The binder covers a mixed surface on an IPExxxVDY family protein from Crocinitomicaceae, where strands bearing hydrophobic side chains are bordered by loops rich in aspartate and glutamate. It is a 68-residue minibinder whose two helices are joined by a short loop.

Target sequence: MAKHTLKLEDDFDFDLIGLCSHHSDYRLCWALNEYLELELRKSDEPYMVSGKKGEIISSHSFYEWIDEENMANYFLIKNKNNSQYLIPEKAQIDYFLVIQESGIVEIDDFLTRMKEISSILTAFIFDPHDLKSSNKLIF

Starting binder sequence: MEESKEERREREREERREQVIKDFRPKLKRKLKDLANNIGKMTDIEVEQYIRIILRGIIIFVLAMRKQ

This is the structural model for those sequences.
Amino acid sequence: MAKHTLKLEDDFDFDLIGLCSHHSDYRLCWALNEYLELELRKSDEPYMVSGKKGEIISSHSFYEWIDEENMANYFLIKNKNNSQYLIPEKAQIDYFLVIQESGIVEIDDFLTRMKEISSILTAFIFDPHDLKSSNKLIF
Amino acid sequence: MEESKEERREREREERREQVIKDFRPKLKRKLKDLANNIGKMTDIEVEQYIRIILRGIIIFVLAMRKQ
Repeated sequence: MAKHTLKLEDDFDFDLIGLCSHHSDYRLCWALNEYLELELRKSDEPYMVSGKKGEIISSHSFYEWIDEENMANYFLIKNKNNSQYLIPEKAQIDYFLVIQESGIVEIDDFLTRMKEISSILTAFIFDPHDLKSSNKLIF
Repeated sequence: MEESKEERREREREERREQVIKDFRPKLKRKLKDLANNIGKMTDIEVEQYIRIILRGIIIFVLAMRKQ
């Protein structure tokens, strides 16, 4: 039974990039900020996933930034914490970078620049509609 | 005359601002309708996350309006 109804029947209004990196969340965040000119900051609260009874199933390291100049929201979320995955079907992905309400025409250039950062082994663009766990992505 | 990179980026930011303002009311209306229709099925965490989505949209709209 599907009870999570993010924007029922709507397309996800964000870009989803998976990142593979051996580095800790704070080290990766620093590299992204330095090389992509972002201002991600660790959120006071982790990103939490709740179960059907309202219990916390998992919590994930969570960074965010509101780009006031370009009017876009950026999020960085760690995929794995204590053997629990945000997106289990993509267990090989260490972090997700989310860009909400982006008008960034240069998403391919963004991806190319990310792959030049030594801390990032590789990066992929995902379509949230192709993910079974995308109902957990509430941004 | 061909515009510079900086002129192009400024034009793109202006176009983005206009789009944010234009889209705000219909997007907000849709999000509030979705919340109202689904709130009984949502966990407390899901409600809080959805409210944050709405708030982020309002913040972006305010930023766009203040730079007009």

Every structure here is computed, and every binding outcome is inferred from those structures without any measurement. Each variant is made from the running best and compared with it, beginning with the starting design.

## Position 56

R to Q at position 56 replaces a second-helix arginine that forms a salt bridge with target E64 and rests against target F75. Once this swap is made, the predicted interaction is severely undermined, and the starting design stays. The variant cannot be placed reliably on the target. Glutamine is shorter and uncharged, so it probably cannot reproduce arginine's combination of reach and charge.

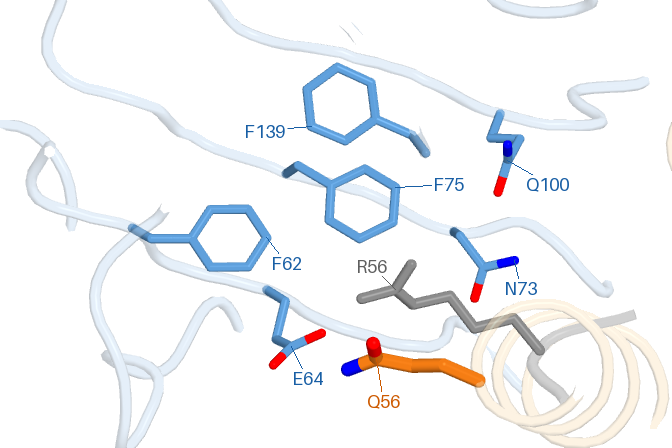
R to Q at position 56, laid onto the earlier pose, with the old side chain gray, the new one orange and target residues, including E64 and F75, blue. Throughout, dashed lines are the polar contacts of just the one model drawn; only those that persist from model to model count as bonds in the text.

## Positions 34 and 63

D to A at position 34, in the first helix, accompanies L to I at position 63, in the second. The aspartate only grazes target L8, while the leucine lies against target E68. According to the prediction, the pair makes the binder better at holding the target, and both swaps are carried forward. Their own contacts are unchanged, but binder K31 gains a salt bridge with target E9 and binder M42 meets target L8. Removing a negative charge near an acidic loop may help, although neither swap is tested alone.

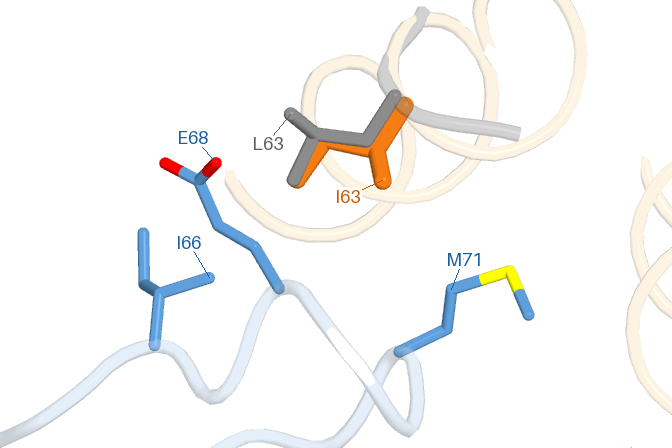
L to I at position 63, beside target I66, E68 and M71.

## Position 14

E to R at position 14 reverses the charge of a first-helix residue that has no lasting contact with the target. Against the running best, predicted binding improves, and the swap is kept. The arginine makes no lasting contact either, though binder I60 now meets target I66. Local contacts do not explain the gain; a more positive binder may simply suit this acidic surface.

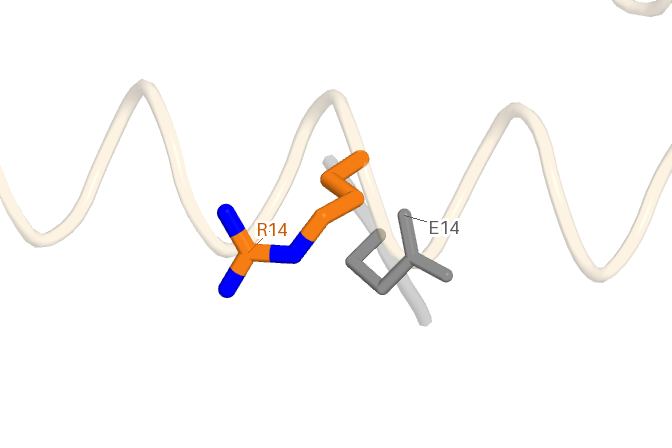
E to R at position 14, with no target residue near enough to be drawn.

## Positions 12, 13 and 64

This variant combines E to D at position 12, R to V at position 13 and A to L at position 64. Binder E12 brushes target I104, binder R13 forms a salt bridge with target E69, and binder A64 sits against target M71. With these swaps made, the modelled interaction is greatly weakened, and none is kept. The valine loses the bridge, the aspartate has no steady partner and the leucine stays on target M71. Binder K31 gains a bridge to target D13, but binder R16 loses its polar links to target M71 and E101. Disruption along the first helix is a plausible cause.

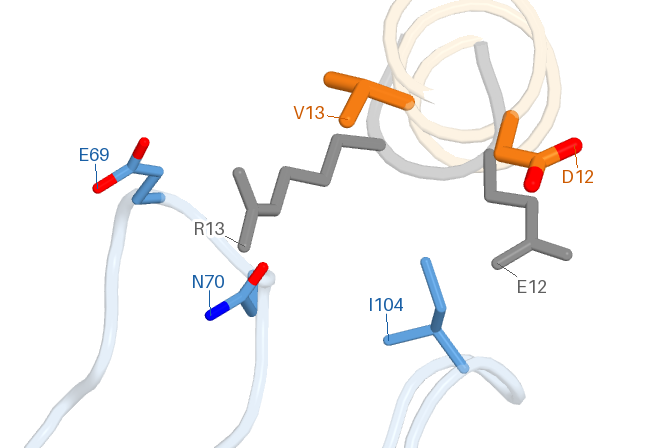
R to V at position 13 and E to D at position 12, near target E69, N70 and I104.

## Position 20

V to I at position 20 enlarges a first-helix side chain resting on target M71. The prediction is that the binder holds the target less well, so valine stays. Isoleucine touches the same methionine, leaving the decline unexplained by contacts, though its extra carbon may fit awkwardly.

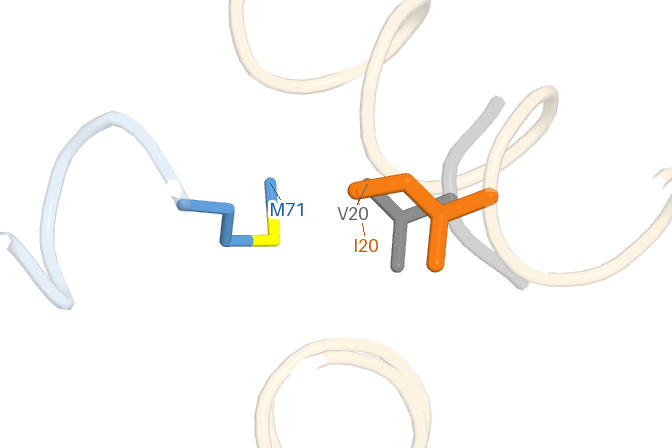
V to I at position 20, beside target M71.

## Position 50

Y to F at position 50 removes the hydroxyl from a second-helix tyrosine that lies against target L8 and hydrogen-bonds to target E9. Predicted binding is about equal to that of the running best, which is retained. The ring still meets target L8, while the hydrogen bond disappears and binder R13 no longer rests on target E69. The hydroxyl seems to contribute little in this setting.

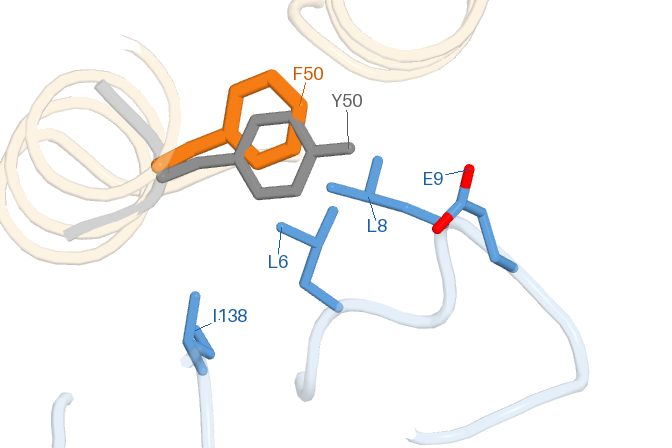
Y to F at position 50, among target L6, L8, E9 and I138.

## Positions 31, 43 and 52

The swaps are K to H at position 31, T to Y at position 43 and R to N at position 52. The lysine pairs with target E9, the loop threonine hydrogen-bonds to target S50 and nestles against target G54, and the arginine skims target E45. Once all three are made, the predicted interaction is badly undermined, and the variant is set aside. No dependable pose emerges. A bulky ring may crowd the loop contact, but the loss of two positive charges could also matter.

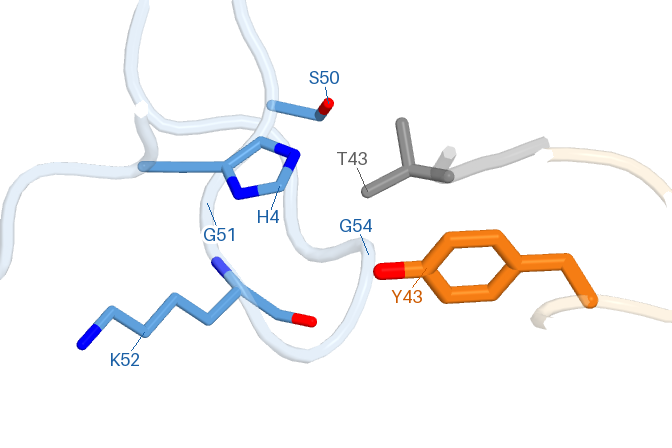
T to Y at position 43, laid onto the earlier pose near target H4, S50 and G54.

## Positions 46, 56 and 64

The second helix receives E to Q at position 46, R to Y at position 56 and A to E at position 64. The original glutamate hydrogen-bonds to target H4 and touches target L6 and I138, the arginine bridges to target E64, and the alanine meets target M71. According to the prediction, the binder becomes worse at holding the target, and the swaps are dropped. The pose shifts: the glutamine now bonds to target S50, the tyrosine lies on target I66 and F75 without the bridge, and the new glutamate leaves target M71. A charge beside that methionine may be unwelcome, but the rearrangement obscures individual effects.

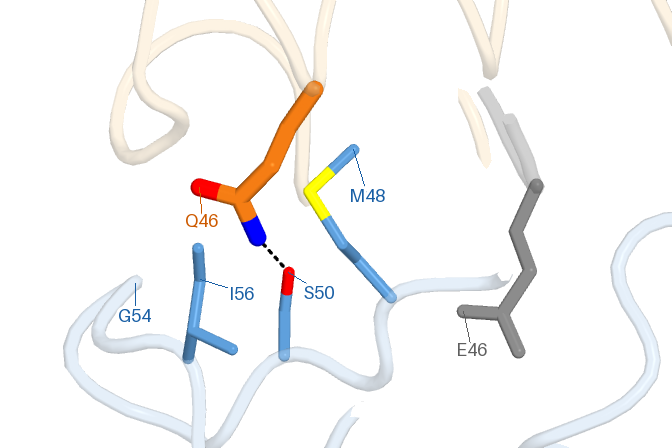
E to Q at position 46, with the old binder laid onto the new pose near target M48, S50 and I56.

## Positions 17, 31 and 46

R to L at position 17, K to R at position 31 and E to S at position 46 alter residues that contact target M71, E9 and H4, respectively. Relative to the running best, predicted binding is far poorer, and nothing is carried forward. The binder's placement becomes uncertain. Serine may be too short to reach target H4, though its effect cannot be separated from the others.

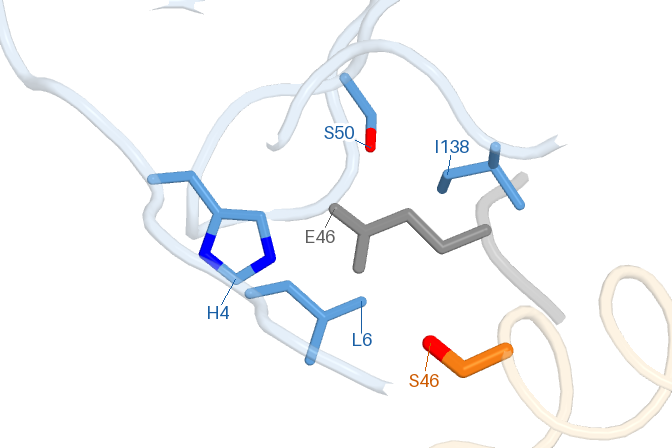
E to S at position 46, laid onto the earlier pose near target H4, L6 and I138.

## Positions 43, 45 and 67

T to S at position 43 comes with I to A at position 45 and K to P at position 67. The threonine holds target S50 and G54, the isoleucine covers target M48, S50 and I56, and the lysine touches target M71. After these swaps, the computed interaction is much weaker, and the running best stands. Serine and alanine scarcely reach the target, proline has no steady contact, and contacts with target L6, L8 and E9 are lost as others form around target E68 and E69. The smaller side chains probably loosen the loop end of the binder, while proline may disturb the helix tip.

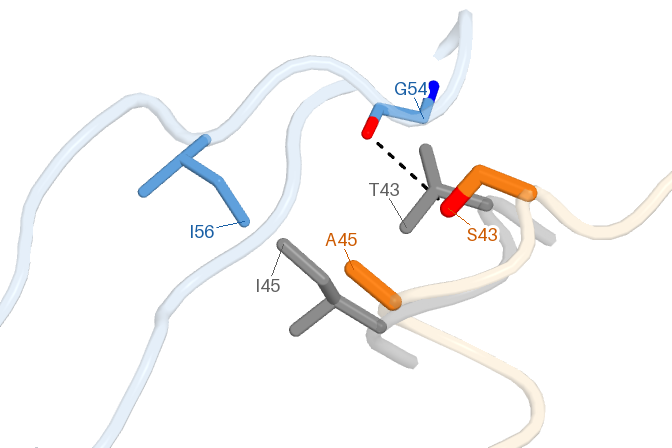
T to S at position 43 and I to A at position 45, with the old binder laid onto the new pose near target G54 and I56.

## Position 49

Q to E at position 49 changes a second-helix glutamine that lies against target Y47 and I138 and hydrogen-bonds to the backbone of target M48. The prediction makes the binder far worse at holding the target, so glutamine stays. No reliable pose is found. Glutamate has nearly the same shape but cannot donate a hydrogen bond, and it brings negative charge to an acidic target; either could explain the loss.

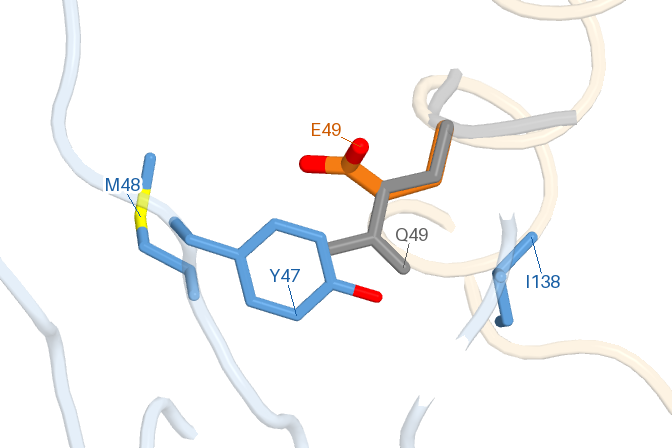
Q to E at position 49, laid onto the earlier pose beside target Y47, M48 and I138.

## Positions 20, 49 and 60

Q to E at position 49 recurs with V to D at position 20 and I to V at position 60. The glutamine bonds to target M48, while the original valine and isoleucine both touch target M71. Compared with the running best, the variant is predicted to bind far worse and is discarded. Again the pose is unresolved. The glutamate is damaging enough alone that little can be inferred about its companions.

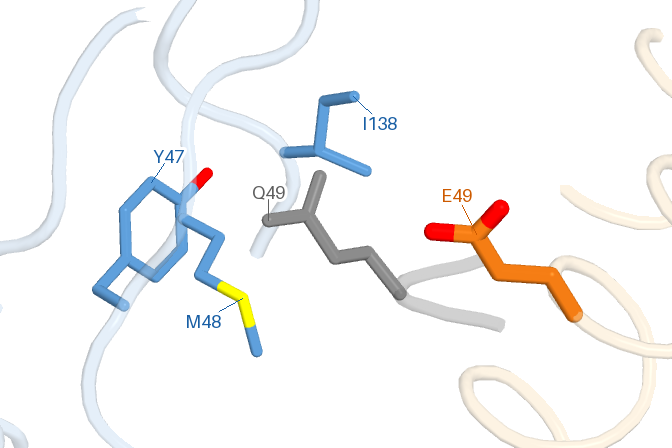
Q to E at position 49 in the triple variant, laid onto the earlier pose beside target Y47, M48 and I138.

## Positions 27 and 56

K to Q at position 27 and R to Y at position 56 each remove a positive charge. The first-helix lysine bridges to target D13 and E101, and the arginine to target E64. Once both swaps are made, the predicted interaction is weakened, and neither is kept. The glutamine only brushes target E101, while the tyrosine hydrogen-bonds to target E64 and covers target I66 and F75. These contacts, and several gained elsewhere, apparently do not repay the lost salt bridges.

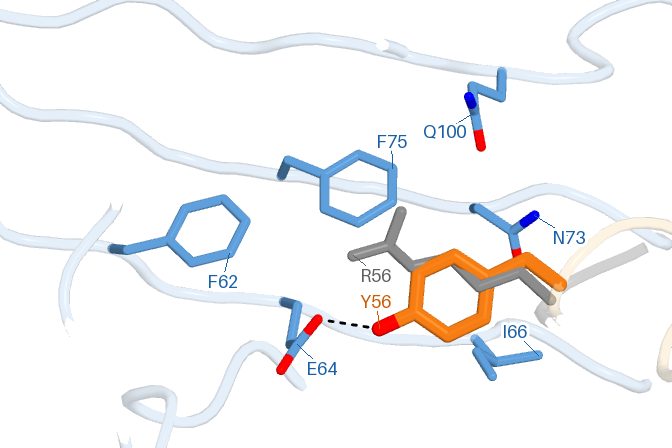
R to Y at position 56, among target E64, I66 and F75.

## Position 43

T to Q at position 43 lengthens the loop residue that hydrogen-bonds to target S50 and sits against target G54. According to the prediction, the binder holds the target far less well, and threonine stays. Glutamine finds no stable contact, and binder Q49 slips off target Y47. The site seems to suit a compact, branched residue with a hydroxyl, consistent with the earlier variants containing serine or tyrosine here.

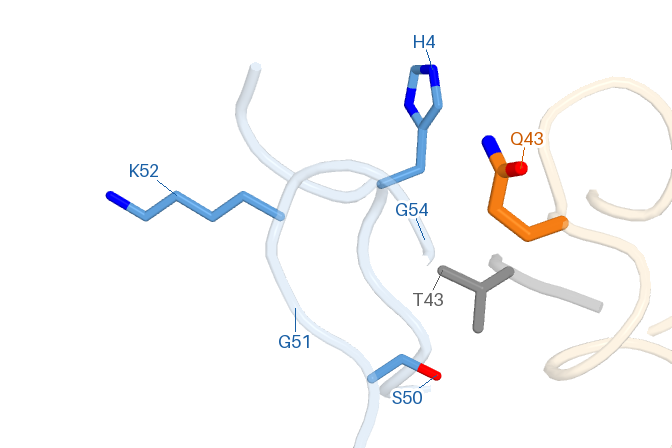
T to Q at position 43, near target H4, S50 and G54.

## Positions 12, 49 and 53

This variant joins E to L at position 12, Q to R at position 49 and I to Y at position 53. The glutamate grazes target I104, the glutamine bonds to the backbone of target M48, and the second-helix isoleucine rests on target I138 and F139. Against the running best, predicted binding is better, and all three swaps are carried forward.

The arginine preserves the glutamine's contacts and adds a hydrogen bond to target Y47. The tyrosine still touches target I138 and bonds to target D10 and the backbone of target D13, whereas the leucine hardly reaches target E106. Binder Q19 and V20 gain contact with target I104, while binder R16 and K31 lose some earlier polar links. The new hydrogen bonds plausibly contribute, though no swap is isolated.

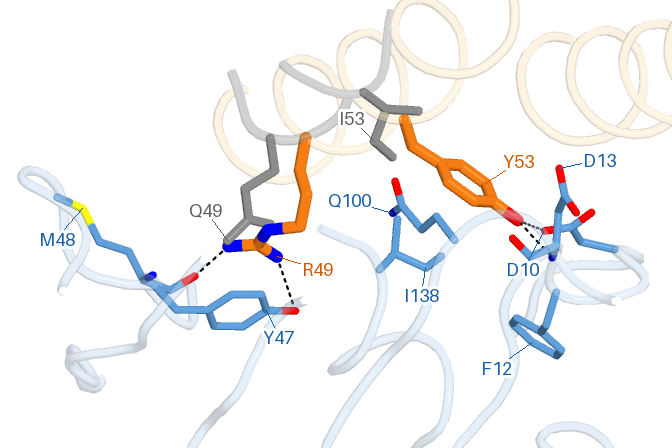
I to Y at position 53 and Q to R at position 49, with target D10, D13, Y47, M48 and I138.

## Positions 53 and 56

Y to I at position 53 is paired with R to V at position 56. The tyrosine bonds to target D10 and D13, and the arginine now bonds to the backbone of target F139 while resting on target F75. With both replaced, the modelled interaction is severely undermined, and the running best is unchanged. The variant has no trustworthy pose. Neither new side chain can form hydrogen bonds, which probably deprives the second helix of two anchors.

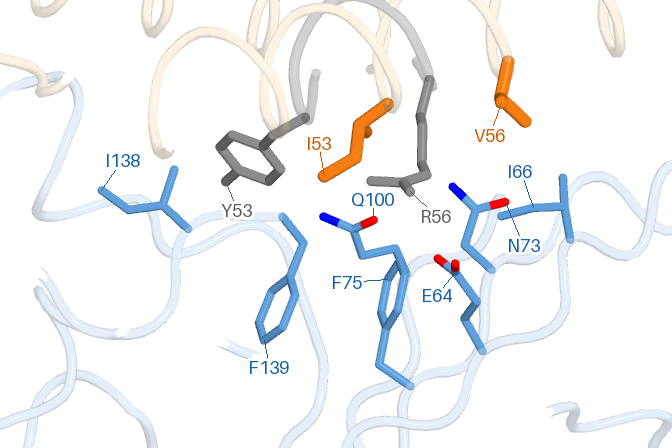
Y to I at position 53 and R to V at position 56, near target E64, F75, I138 and F139.

## Positions 56 and 60

R to Y at position 56 returns, this time with I to V at position 60. The arginine contacts target F75 and F139, and the isoleucine target M71. The prediction leaves the binder much worse at holding the target, so both swaps are dropped. Valine still meets the methionine, but tyrosine lies against target N73 in place of the arginine's partners. Losing arginine is the likelier cause, given the other variants at this position, although the smaller valine may contribute.

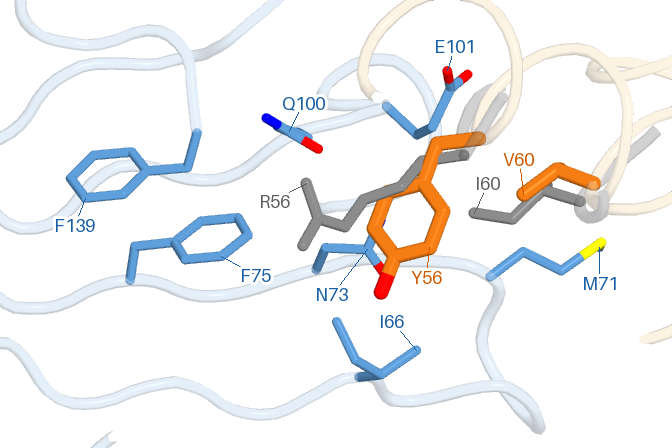
R to Y at position 56 and I to V at position 60, with target M71, N73, F75 and F139.

## Position 31

K to Y at position 31 replaces a first-helix lysine that now forms salt bridges with target D13 and E101. Set beside the running best, the variant has far poorer predicted binding, and lysine stays. Tyrosine offers a hydrogen bond to target D13, and links to target N70, S102 and I104 are lost despite new salt bridges elsewhere. A neutral ring seems a poor substitute for a flexible positive charge between two acids.

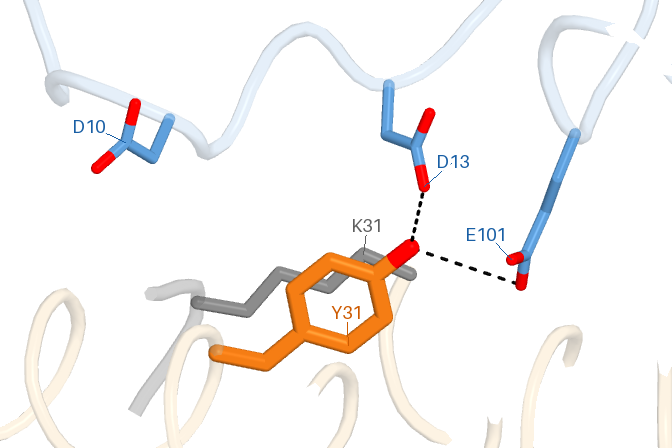
K to Y at position 31, near target D10, D13 and E101.

## The resulting interface

The best design overall carries E to L at position 12, E to R at position 14, D to A at position 34, Q to R at position 49, I to Y at position 53 and L to I at position 63. It is predicted to bind far better than the starting design, and its interface is modelled with confidence.

Final binder sequence: MEESKEERRERLRRERREQVIKDFRPKLKRKLKALANNIGKMTDIEVERYIRYILRGIIIFVIAMRKQ

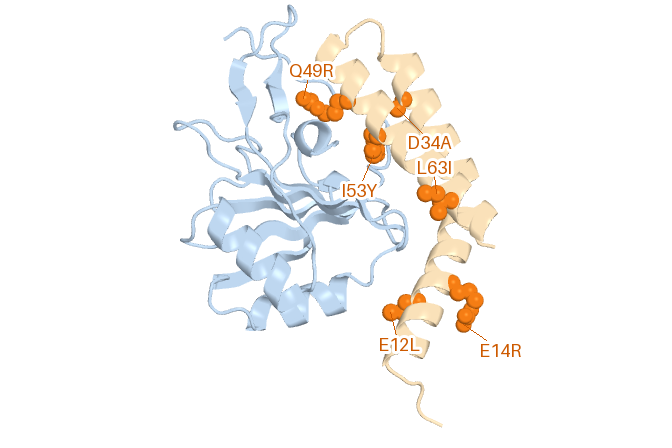
The whole final complex, with the target pale blue, the binder pale orange and side chains that differ from the start as orange spheres.

The predictions favor a binder that meets the target's acidic loops with positive charge, notably binder K27 and K31 near target D13 and E101. On the second helix they favor arginine at position 56, against target F75 and F139, and a hydrogen-bond donor at position 49 for the backbone of target M48. The best combination has arginine there and tyrosine at position 53, reaching target D10 and D13. Around the binder's loop, T43 and I45 fit against target S50, while binder V20, I60, I63 and A64 provide a hydrophobic surround for target M71.

Single swaps argue against glutamate at position 49, glutamine at positions 43 and 56, tyrosine at position 31 and even the modest enlargement to isoleucine at position 20. Combined swaps suggest, less firmly, that binder R13, I45 and E46 should not be shortened and that tyrosine is no replacement for arginine at position 56.